# A nanobody against the small subunit of exodeoxyribonuclease 7

A glutamine flanked by glutamates and leucines marked the helical face of this site, on the small subunit of exodeoxyribonuclease 7 from Actinomycetes. Beside it ran the target's proline-rich N-terminal segment, and a 125-residue nanobody was modelled against both. All structures and outcomes here were computed, and no binding was measured.

Target sequence: MSTPEPTAEPTQTYEQAREELADVVRRLEAGGLTLEESLALWERGEQLAELCQHWLDRARERLAAAAPTDD

Starting nanobody: DVQLVESGGGLVNPGGSLRLSCAASGRTVSDLTMGWFRQAPGKEREFVVAINVFGITYDAVSLEGRFTISRDNAKNTVYLQINSLRPEDTAVYYCASGPVRRLSLYFPEATFDYWGQGTLVTVSS

Predicted starting complex, target first:
């Protein structure tokens, strides 16, 4: 059994995604947005958080592959 | 409906760079998944790059980062920057648009609804 290999990879780094996420949070906290604007910005924040999680999962995989097993 | 018109193709030397444009009408490019595909002679059309509505960009794992997508919302246009051109990059390049998508590592042709007619890039050998 095999799964298809991914055809694509995100091009933004973890640090770029984290900074953009921080900007989204600042804009939501500043207020002054309509409901529609706030929902769109929230959705962007969710996507940036998923991107951050993607990179953290990759880092976790690399550490697991490199670490010697204990006992 | 979305209309997509590519431009900027031509003959280039190996090692050069080229920027292709895709002018959209009918819908705002920031509301769509936008992507570039290419088809070399005798081969199937393959994914190159994409940008989703949230501004997250993706490139094909096989193309080693030589291709970059960008978006200019004021001009309702997306661009493909191709660097370090090689003869195997010779192909017809297609702009495509599709619906809103969440983070994805897969961009099959079926996820794109509207396609341009393509612009030819020829890299001399």
């Amino acid at each position: 059994m095999s799964t298809p290999e991914p055809t694509a990879e995100p091009t933004q780094t973890y640090e770029q995604a984290r900074e953009e996420l921080a900007d989204v949070v600042r804009r939501l906290e500043a207020g002054g947005l309509t409901l529609e604007e706030s929902l769109a910005l929230w959705e962007r924040g969710e996507q940036l958080a998923e991107l951050c999680q993607h990179w953290l999962d990759r880092a976790r995989e690399r550490l697991a592959a490199a670490a010697p097993t204990d006992d | 409906d979305v209309q997509l018109v590519e431009s900027g193709g031509g003959l280039v030397n190996p090692g050069g760079s080229l920027r292709l444009s895709c002018a959209a009408s009918g819908r705002t490019v920031s509301d769509l998944t936008m992507g570039w595909f290419r088809q070399a002679p005798g081969k199937e059309r393959e994914f190159v790059v994409a940008i989703n509505v949230f501004g997250i960009t993706y490139d094909a794992v096989s193309l080693e980062g030589r291709f970059t997508i960008s978006r200019d919302n004021a001009k309702n246009t997306v661009y493909l920057q191709i660097n370090s051109l090689r003869p195997e990059d010779t192909a017809v390049y297609y702009c495509a648009s599709g619906p809103v998508r969440r983070l994805s590592l897969y961009f099959p042709e079926a996820t794109f609804d509207y396609w341009g007619q393509g612009t030819l890039v020829t890299v001399s050998s």

Numbering is sequential along each chain, rather than following an antibody scheme. That glutamine, target Gln47, initially touched binder Phe54 and Ile56 in CDR2 and Arg102 and Leu103 in CDR3. Binder Thr57, Asp59, Val61 and Leu105 paired backbone to backbone with the target's stretch from Thr7 to Thr11. Each variant carried several nanobody substitutions and was compared with the parent sequence, the best design up to that point.

## The helical face and the N-terminal segment

The variant F54Y/I56T/R102L ranked lower than the starting sequence. Binder Phe54 had rested on target Glu43, Arg44 and Gln47, Ile56 on Gln47 and Leu51, and Arg102 had formed salt bridges with Glu46 and Glu50. Losing both a positive charge and nonpolar surface may have hurt, but no reliable pose emerged to confirm it.

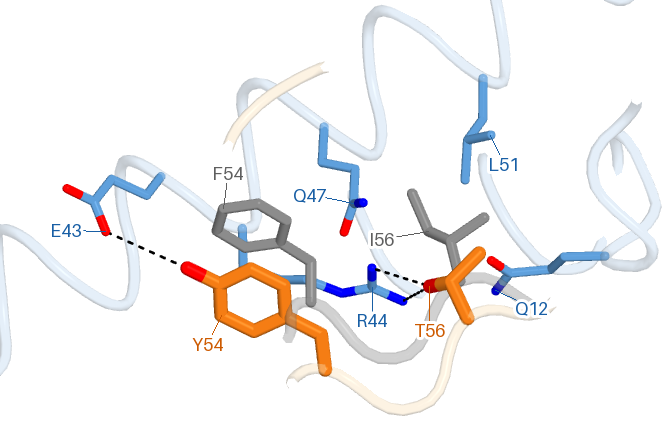
F54Y and I56T near target Arg44, Gln47 and Leu51, with old side chains in gray, new ones in orange and target residues in blue. These views use one predicted model apiece and draw its polar contacts as dashes; the text goes by what most predictions agree on, which may be fewer bonds.

With L105R/Y106W, the modelled interface deteriorated. In the parent, binder Leu105 lay against target Pro6, Pro10 and His54, while Tyr106 covered Pro4 through Pro6. The variant could not be placed with confidence, and the old contacts did not explain why.

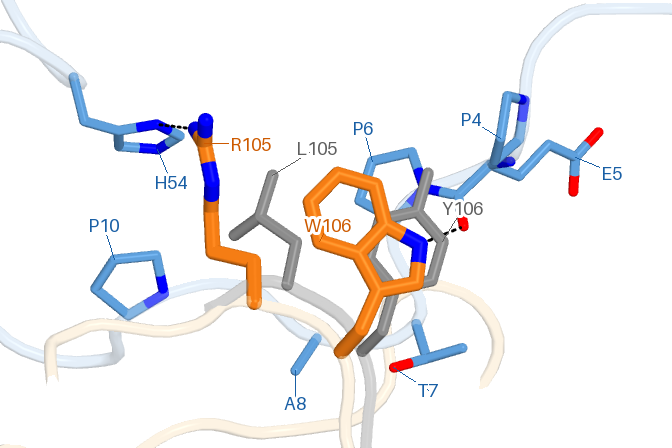
L105R and Y106W beside target Pro4, Pro6, Pro10 and His54.

T57I/L105N also ranked lower. Binder Thr57 had hydrogen-bonded to target Thr11 through both backbone and side chain, and isoleucine has no hydroxyl to offer. Asparagine at 105 put a polar amide where leucine had met proline rings. Either could have mattered, though the pose remained uncertain.

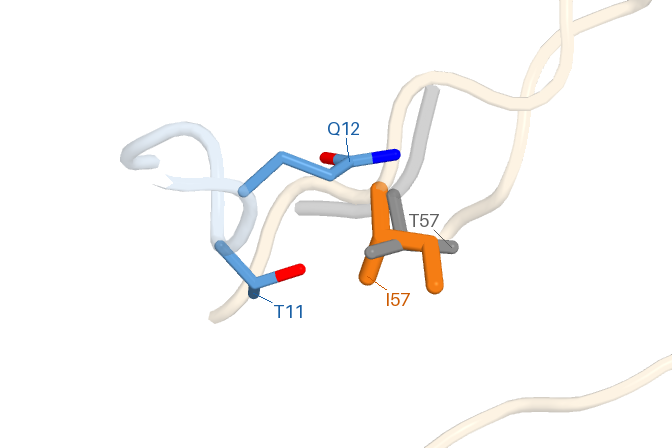
T57I near target Thr11 and Gln12, with the variant laid onto the earlier pose.

Y58T/L103I/L105R ranked far lower, so the starting sequence remained the parent. Binder Tyr58 had packed against target Glu9 and Pro10, a surface that the smaller threonine would probably cover poorly. Leu103, against target Glu50 and Leu51, changed shape while position 105 gained a charge. Without a dependable pose, these effects could not be separated.

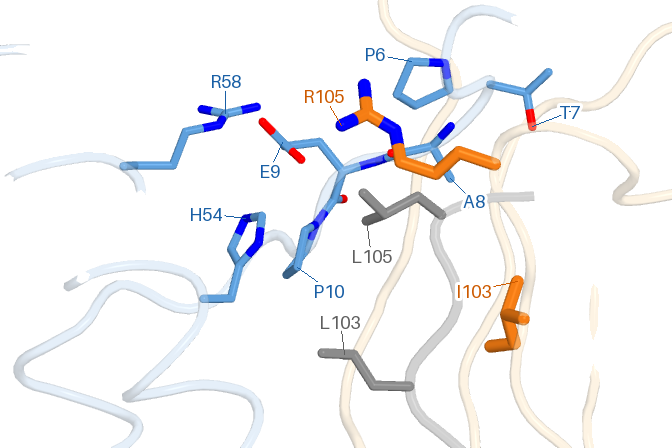
L105R and L103I laid onto the earlier pose, near target Pro6, Pro10 and His54.

For Y58W/Y106W, the modelled interface improved, and this became the parent sequence. Binder Trp58 kept the packing on target Glu9 and Pro10. Trp106 retained Pro6 and the hydrogen bond to the Pro4 backbone, gave up packing on Pro4 and Glu5, and added a backbone hydrogen bond with Thr7. Broad indole rings plausibly suited this proline-rich segment. Elsewhere, binder Asn52 gained a hydrogen bond to target Gln47, Leu103 lost its contacts with the helix, and Asp59 came close to the like-charged target Glu9.

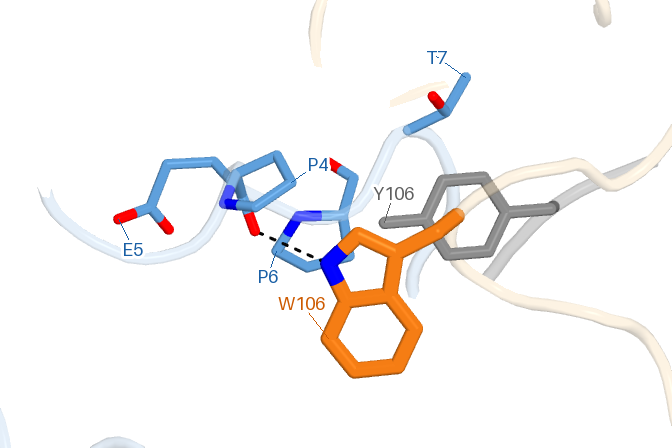
Y106W alongside target Pro4, Glu5, Pro6 and Thr7.

## The strand at Glu9 and the helix at Gln47

D59P/R101L made the modelled interface deteriorate sharply, leaving no trustworthy pose. Binder Asp59 had paired with the backbone of target Glu9, and proline, which lacks an amide hydrogen, is a poor fit for strand pairing. Leucine at 101 also removed a salt bridge that binder Arg101 made with target Glu43 in this parent.

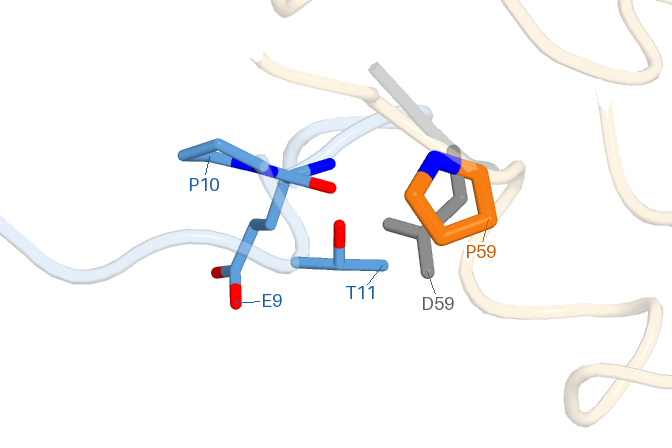
D59P beside target Glu9, Pro10 and Thr11.

I56L/D59K ranked higher and was carried forward. Binder Lys59 preserved the backbone pairing with target Glu9 and replaced a close approach of like charges with a salt bridge. Leu56 stayed on target Gln47 and additionally reached Leu48. The charge reversal is an appealing explanation, but the added nonpolar packing may have contributed too.

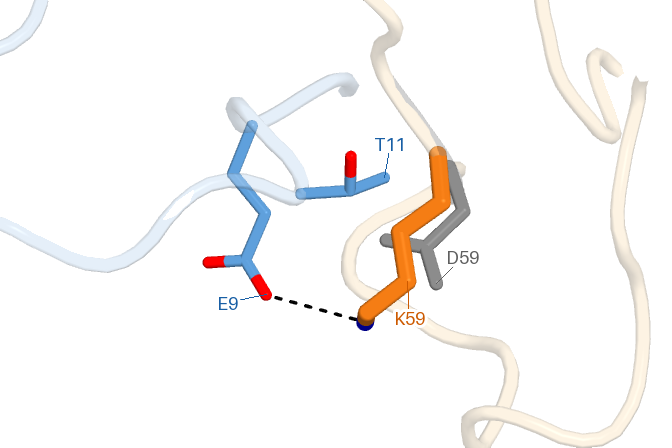
D59K with target Glu9 and Thr11.

N52D/R101L ranked much lower than this new parent. Binder Asn52 had hydrogen-bonded to target Gln47, and Arg101 had paired with Glu43. Adding a negative charge while removing a positive one probably suited this acidic helix badly, although the model settled on no clear pose.

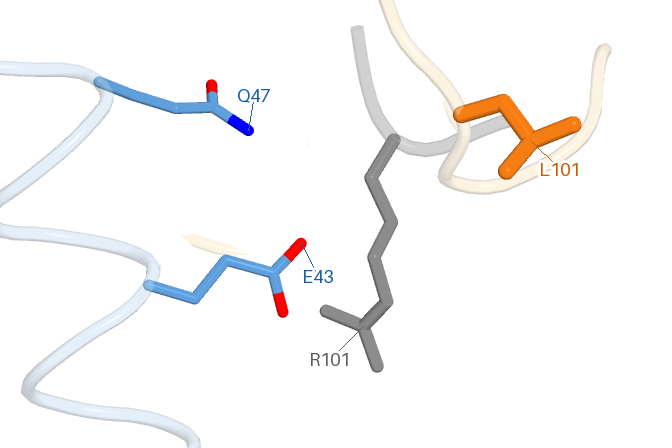
R101L laid onto the earlier pose, near target Glu43 and Gln47.

The modelled interface deteriorated with F54L/T57S/L105V. Binder Leu54 still touched target Glu43 and Gln47, but met Arg44 through a backbone hydrogen bond instead of the ring's packing. Ser57 kept most of the hydrogen bonding to target Thr11, and Val105 kept its backbone pairing while its packing shifted from target Ala8 to Pro6. All three side chains were smaller, so reduced surface coverage was a likely cost.

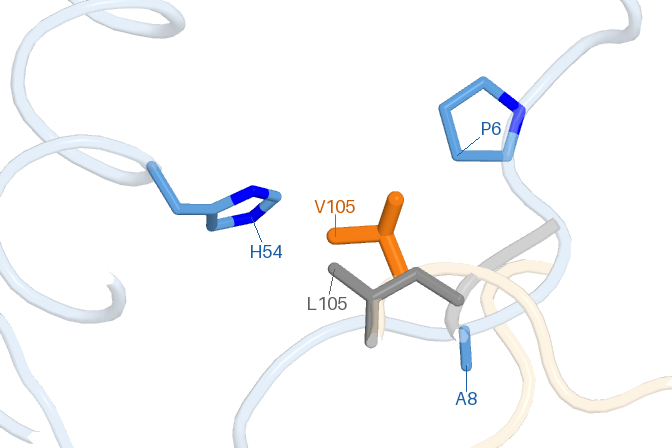
L105V near target Pro6, Ala8 and His54.

F54Q/K59H likewise ranked lower. Binder Gln54 touched target Arg44 and Gln47 but no longer packed on Glu43, which also lost its salt bridge to binder Arg101. His59 hydrogen-bonded to target Glu9 and Thr11, yet histidine is mostly neutral and the lysine's salt bridge was gone. The new hydrogen bonds apparently did not compensate.

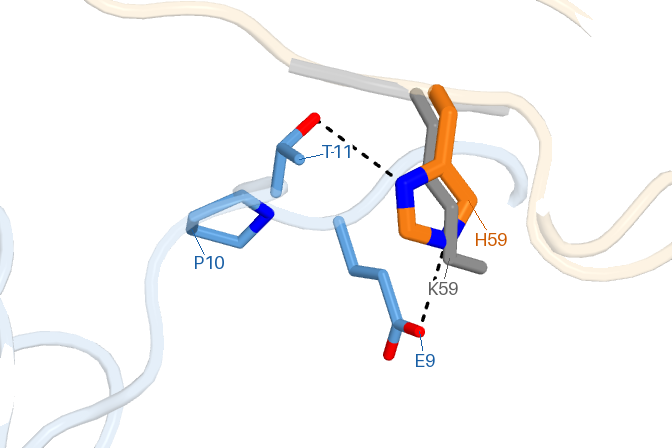
K59H next to target Glu9, Pro10 and Thr11.

With W58Y/K59D/W106E, the ranking fell steeply. Binder Tyr58 packed on target Glu9 and Pro10 as tryptophan had, but Asp59 forfeited the salt bridge to Glu9. Glu106 only grazed target Thr7, where Trp106 had covered Pro4 through Pro6, and binder Val61 lost its packing on Thr7. Added negative charge beside an acidic segment and the missing ring at 106 both seemed plausible causes.

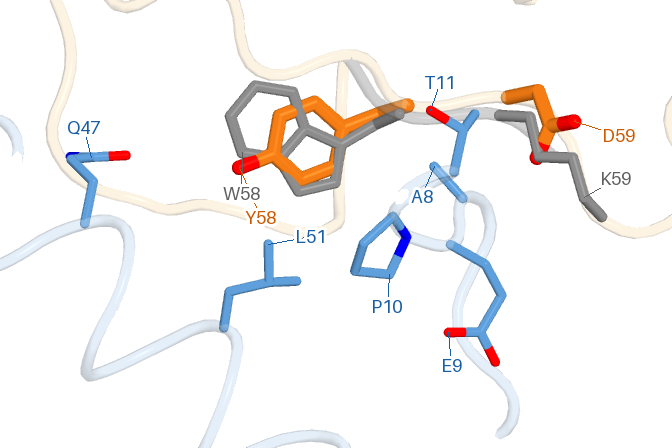
W58Y and K59D among target Ala8, Glu9, Pro10 and Thr11.

N52Q/L56A/T57W ranked far lower, and its placement was unreliable. Glutamine lengthened the binder side chain that had hydrogen-bonded to target Gln47, while alanine removed most of the one lying on Gln47 and Leu48. Tryptophan at 57 put a bulky ring where a small hydroxyl had met target Thr11. Any of these could have unsettled CDR2.

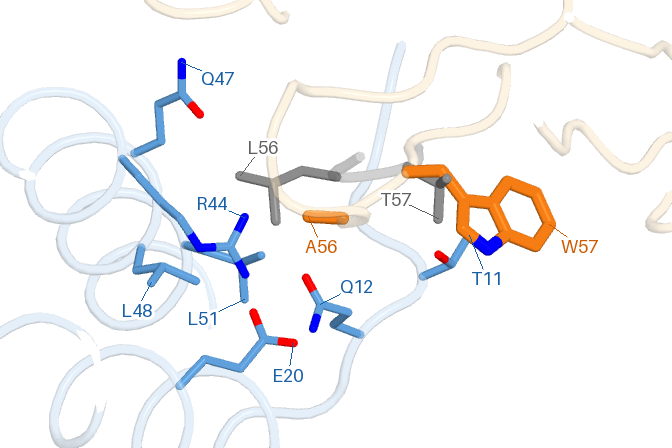
T57W and L56A near target Thr11, Gln12, Gln47 and Leu48.

The modelled interface deteriorated greatly with N52S/F54I, again without a credible pose. Serine may have been too short to reach target Gln47 as binder Asn52 had. Branched isoleucine would also be unlikely to reproduce the flat face that binder Phe54 presented to target Glu43, Arg44 and Gln47.

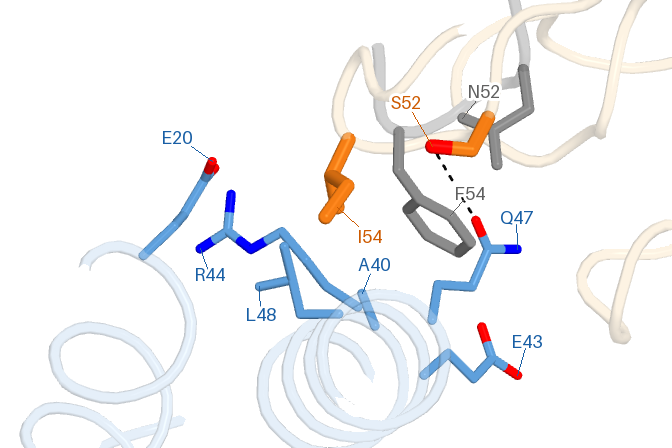
F54I and N52S near target Glu43, Arg44 and Gln47.

L56N/W106K ranked lower, leaving the I56L/D59K variant as parent. Binder Asn56 merely brushed target Gln12, Gln47 and Leu51, losing the leucine's packing on Gln47 and Leu48. Lys106 touched target Pro4 and hydrogen-bonded to Thr3, but left Glu5 and Pro6 uncovered. Both positions had traded nonpolar surface for polar groups, which probably explained the decline.

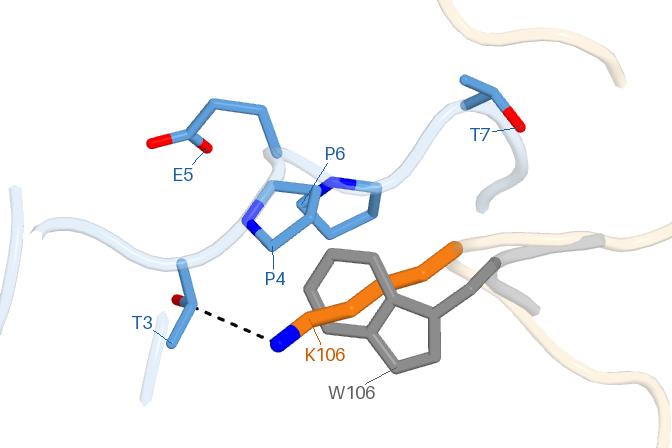
W106K along the target segment from Thr3 to Thr7.

## Between the N-terminal prolines and His54

R101Y/L105R/F107N ranked higher and became the parent sequence. Binder Tyr101 gave up the salt bridge to target Glu43, but packed on Glu43 and Gln47 and hydrogen-bonded to Glu46. Arg105 kept the backbone pairing with target Thr7 and Ala8, packed on Pro6 and hydrogen-bonded to His54. Position 107 made no lasting contact before or after. L105R had also appeared in two lower-ranked variants, so its value probably depended on the surrounding sequence, or the other substitutions drove these outcomes.

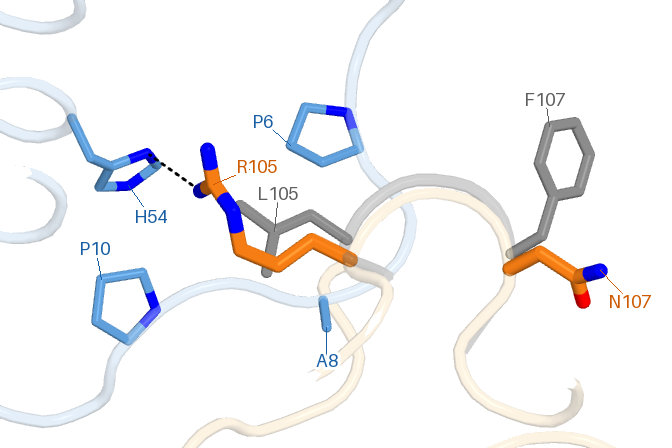
L105R and F107N, with target Pro6, Ala8, Pro10 and His54.

F54S/R105E ranked far below that parent and yielded no convincing pose. Serine removed the binder's ring from target Glu43, Arg44 and Gln47. Glutamate reversed the charge of the side chain that had reached target Pro6 and His54, presumably an unwelcome change with target Glu50 on the same helical face.

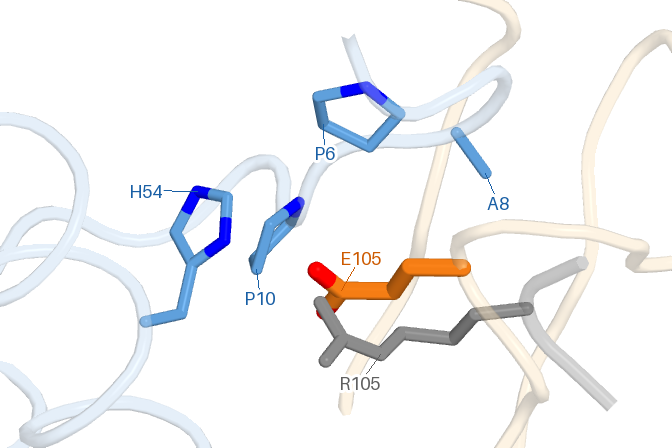
R105E near target Pro6, Ala8, Pro10 and His54.

Under R102K/R105E, the modelled interface again deteriorated severely. Binder Lys102 kept the salt bridge to target Glu50 but lost Glu46, whereas arginine's broad guanidinium group had spanned both. Glu105 retained its backbone pairing and packed on target Ala8, but lost Pro6 and His54. Hydrogen bonds from binder Asn52 to target Gln47 and from Trp106 to Pro4 also disappeared. Two large declines made R105E suspect, though it was never tried alone.

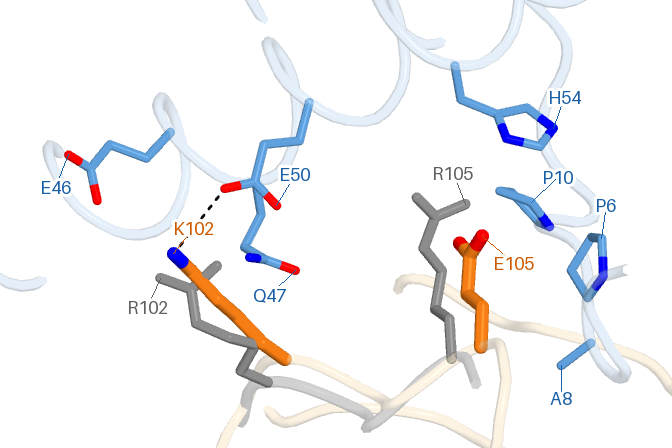
R105E and R102K with target Pro6, Glu46, Glu50 and His54.

The modelled interface improved with S104N/R105W, which was retained. Binder Trp105 kept the backbone pairing with target Thr7 and Ala8, and exchanged the arginine's Pro6 contact and His54 hydrogen bond for packing on Pro10, Glu50, Leu51 and His54. Binder Trp58 also gained target Ala8, while Lys59 lost its packing on Glu9 but kept the salt bridge. Neither serine nor asparagine at 104 made steady contact, so an indole bridging strand and helix was the likelier explanation, though an indirect effect of Asn104 could not be excluded.

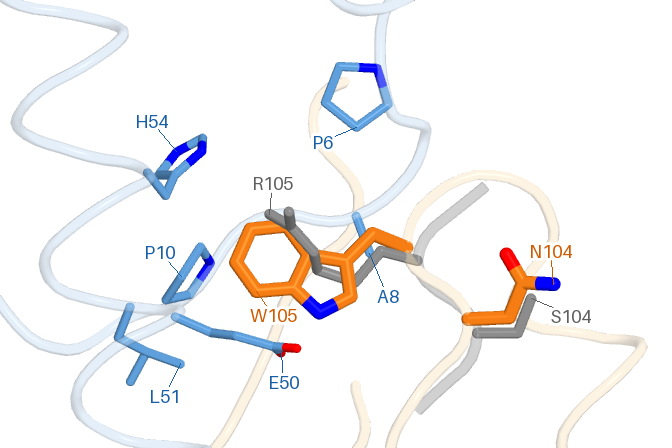
R105W and S104N, with target Pro10, Glu50, Leu51 and His54.

## The whole interface

That variant was the best overall, ranking far higher than the start with a confidently predicted interface. It carried I56L/Y58W/D59K/R101Y/S104N/L105W/Y106W/F107N.

Final nanobody: DVQLVESGGGLVNPGGSLRLSCAASGRTVSDLTMGWFRQAPGKEREFVVAINVFGLTWKAVSLEGRFTISRDNAKNTVYLQINSLRPEDTAVYYCASGPVYRLNWWNPEATFDYWGQGTLVTVSS

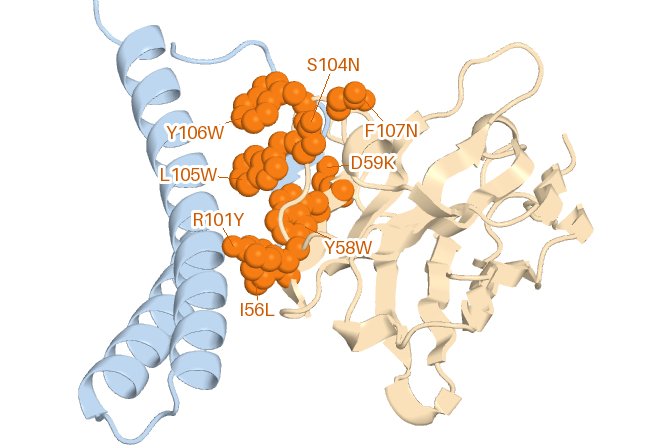
The final complex, with the target in pale blue, the binder in pale orange and side chains that differ from the start as orange spheres.

Because substitutions always came in groups, the preference at any single position remains an inference. Along the target's strand from Thr7 to Thr11, the predictions favored backbone pairing through binder positions 57, 59, 61 and 105, with threonine at 57 and a lysine at 59 facing Glu9. They favored tryptophans at 58 and 106 against the target's prolines, and another at 105 reaching from Pro10 to Leu51 and His54.

On the helix, the predictions favored surrounding target Gln47 with binder Asn52 for hydrogen bonding, aromatic rings from Phe54 and Tyr101, and a nonpolar Leu56 extending to Leu48 and Leu51. Binder Arg102 supplied the positive charge for target Glu46 and Glu50. The predictions disfavored variants with acidic side chains at binder positions 52, 59, 105 or 106, proline at 59, replacements for Phe54 or Thr57, or small or polar residues at 56.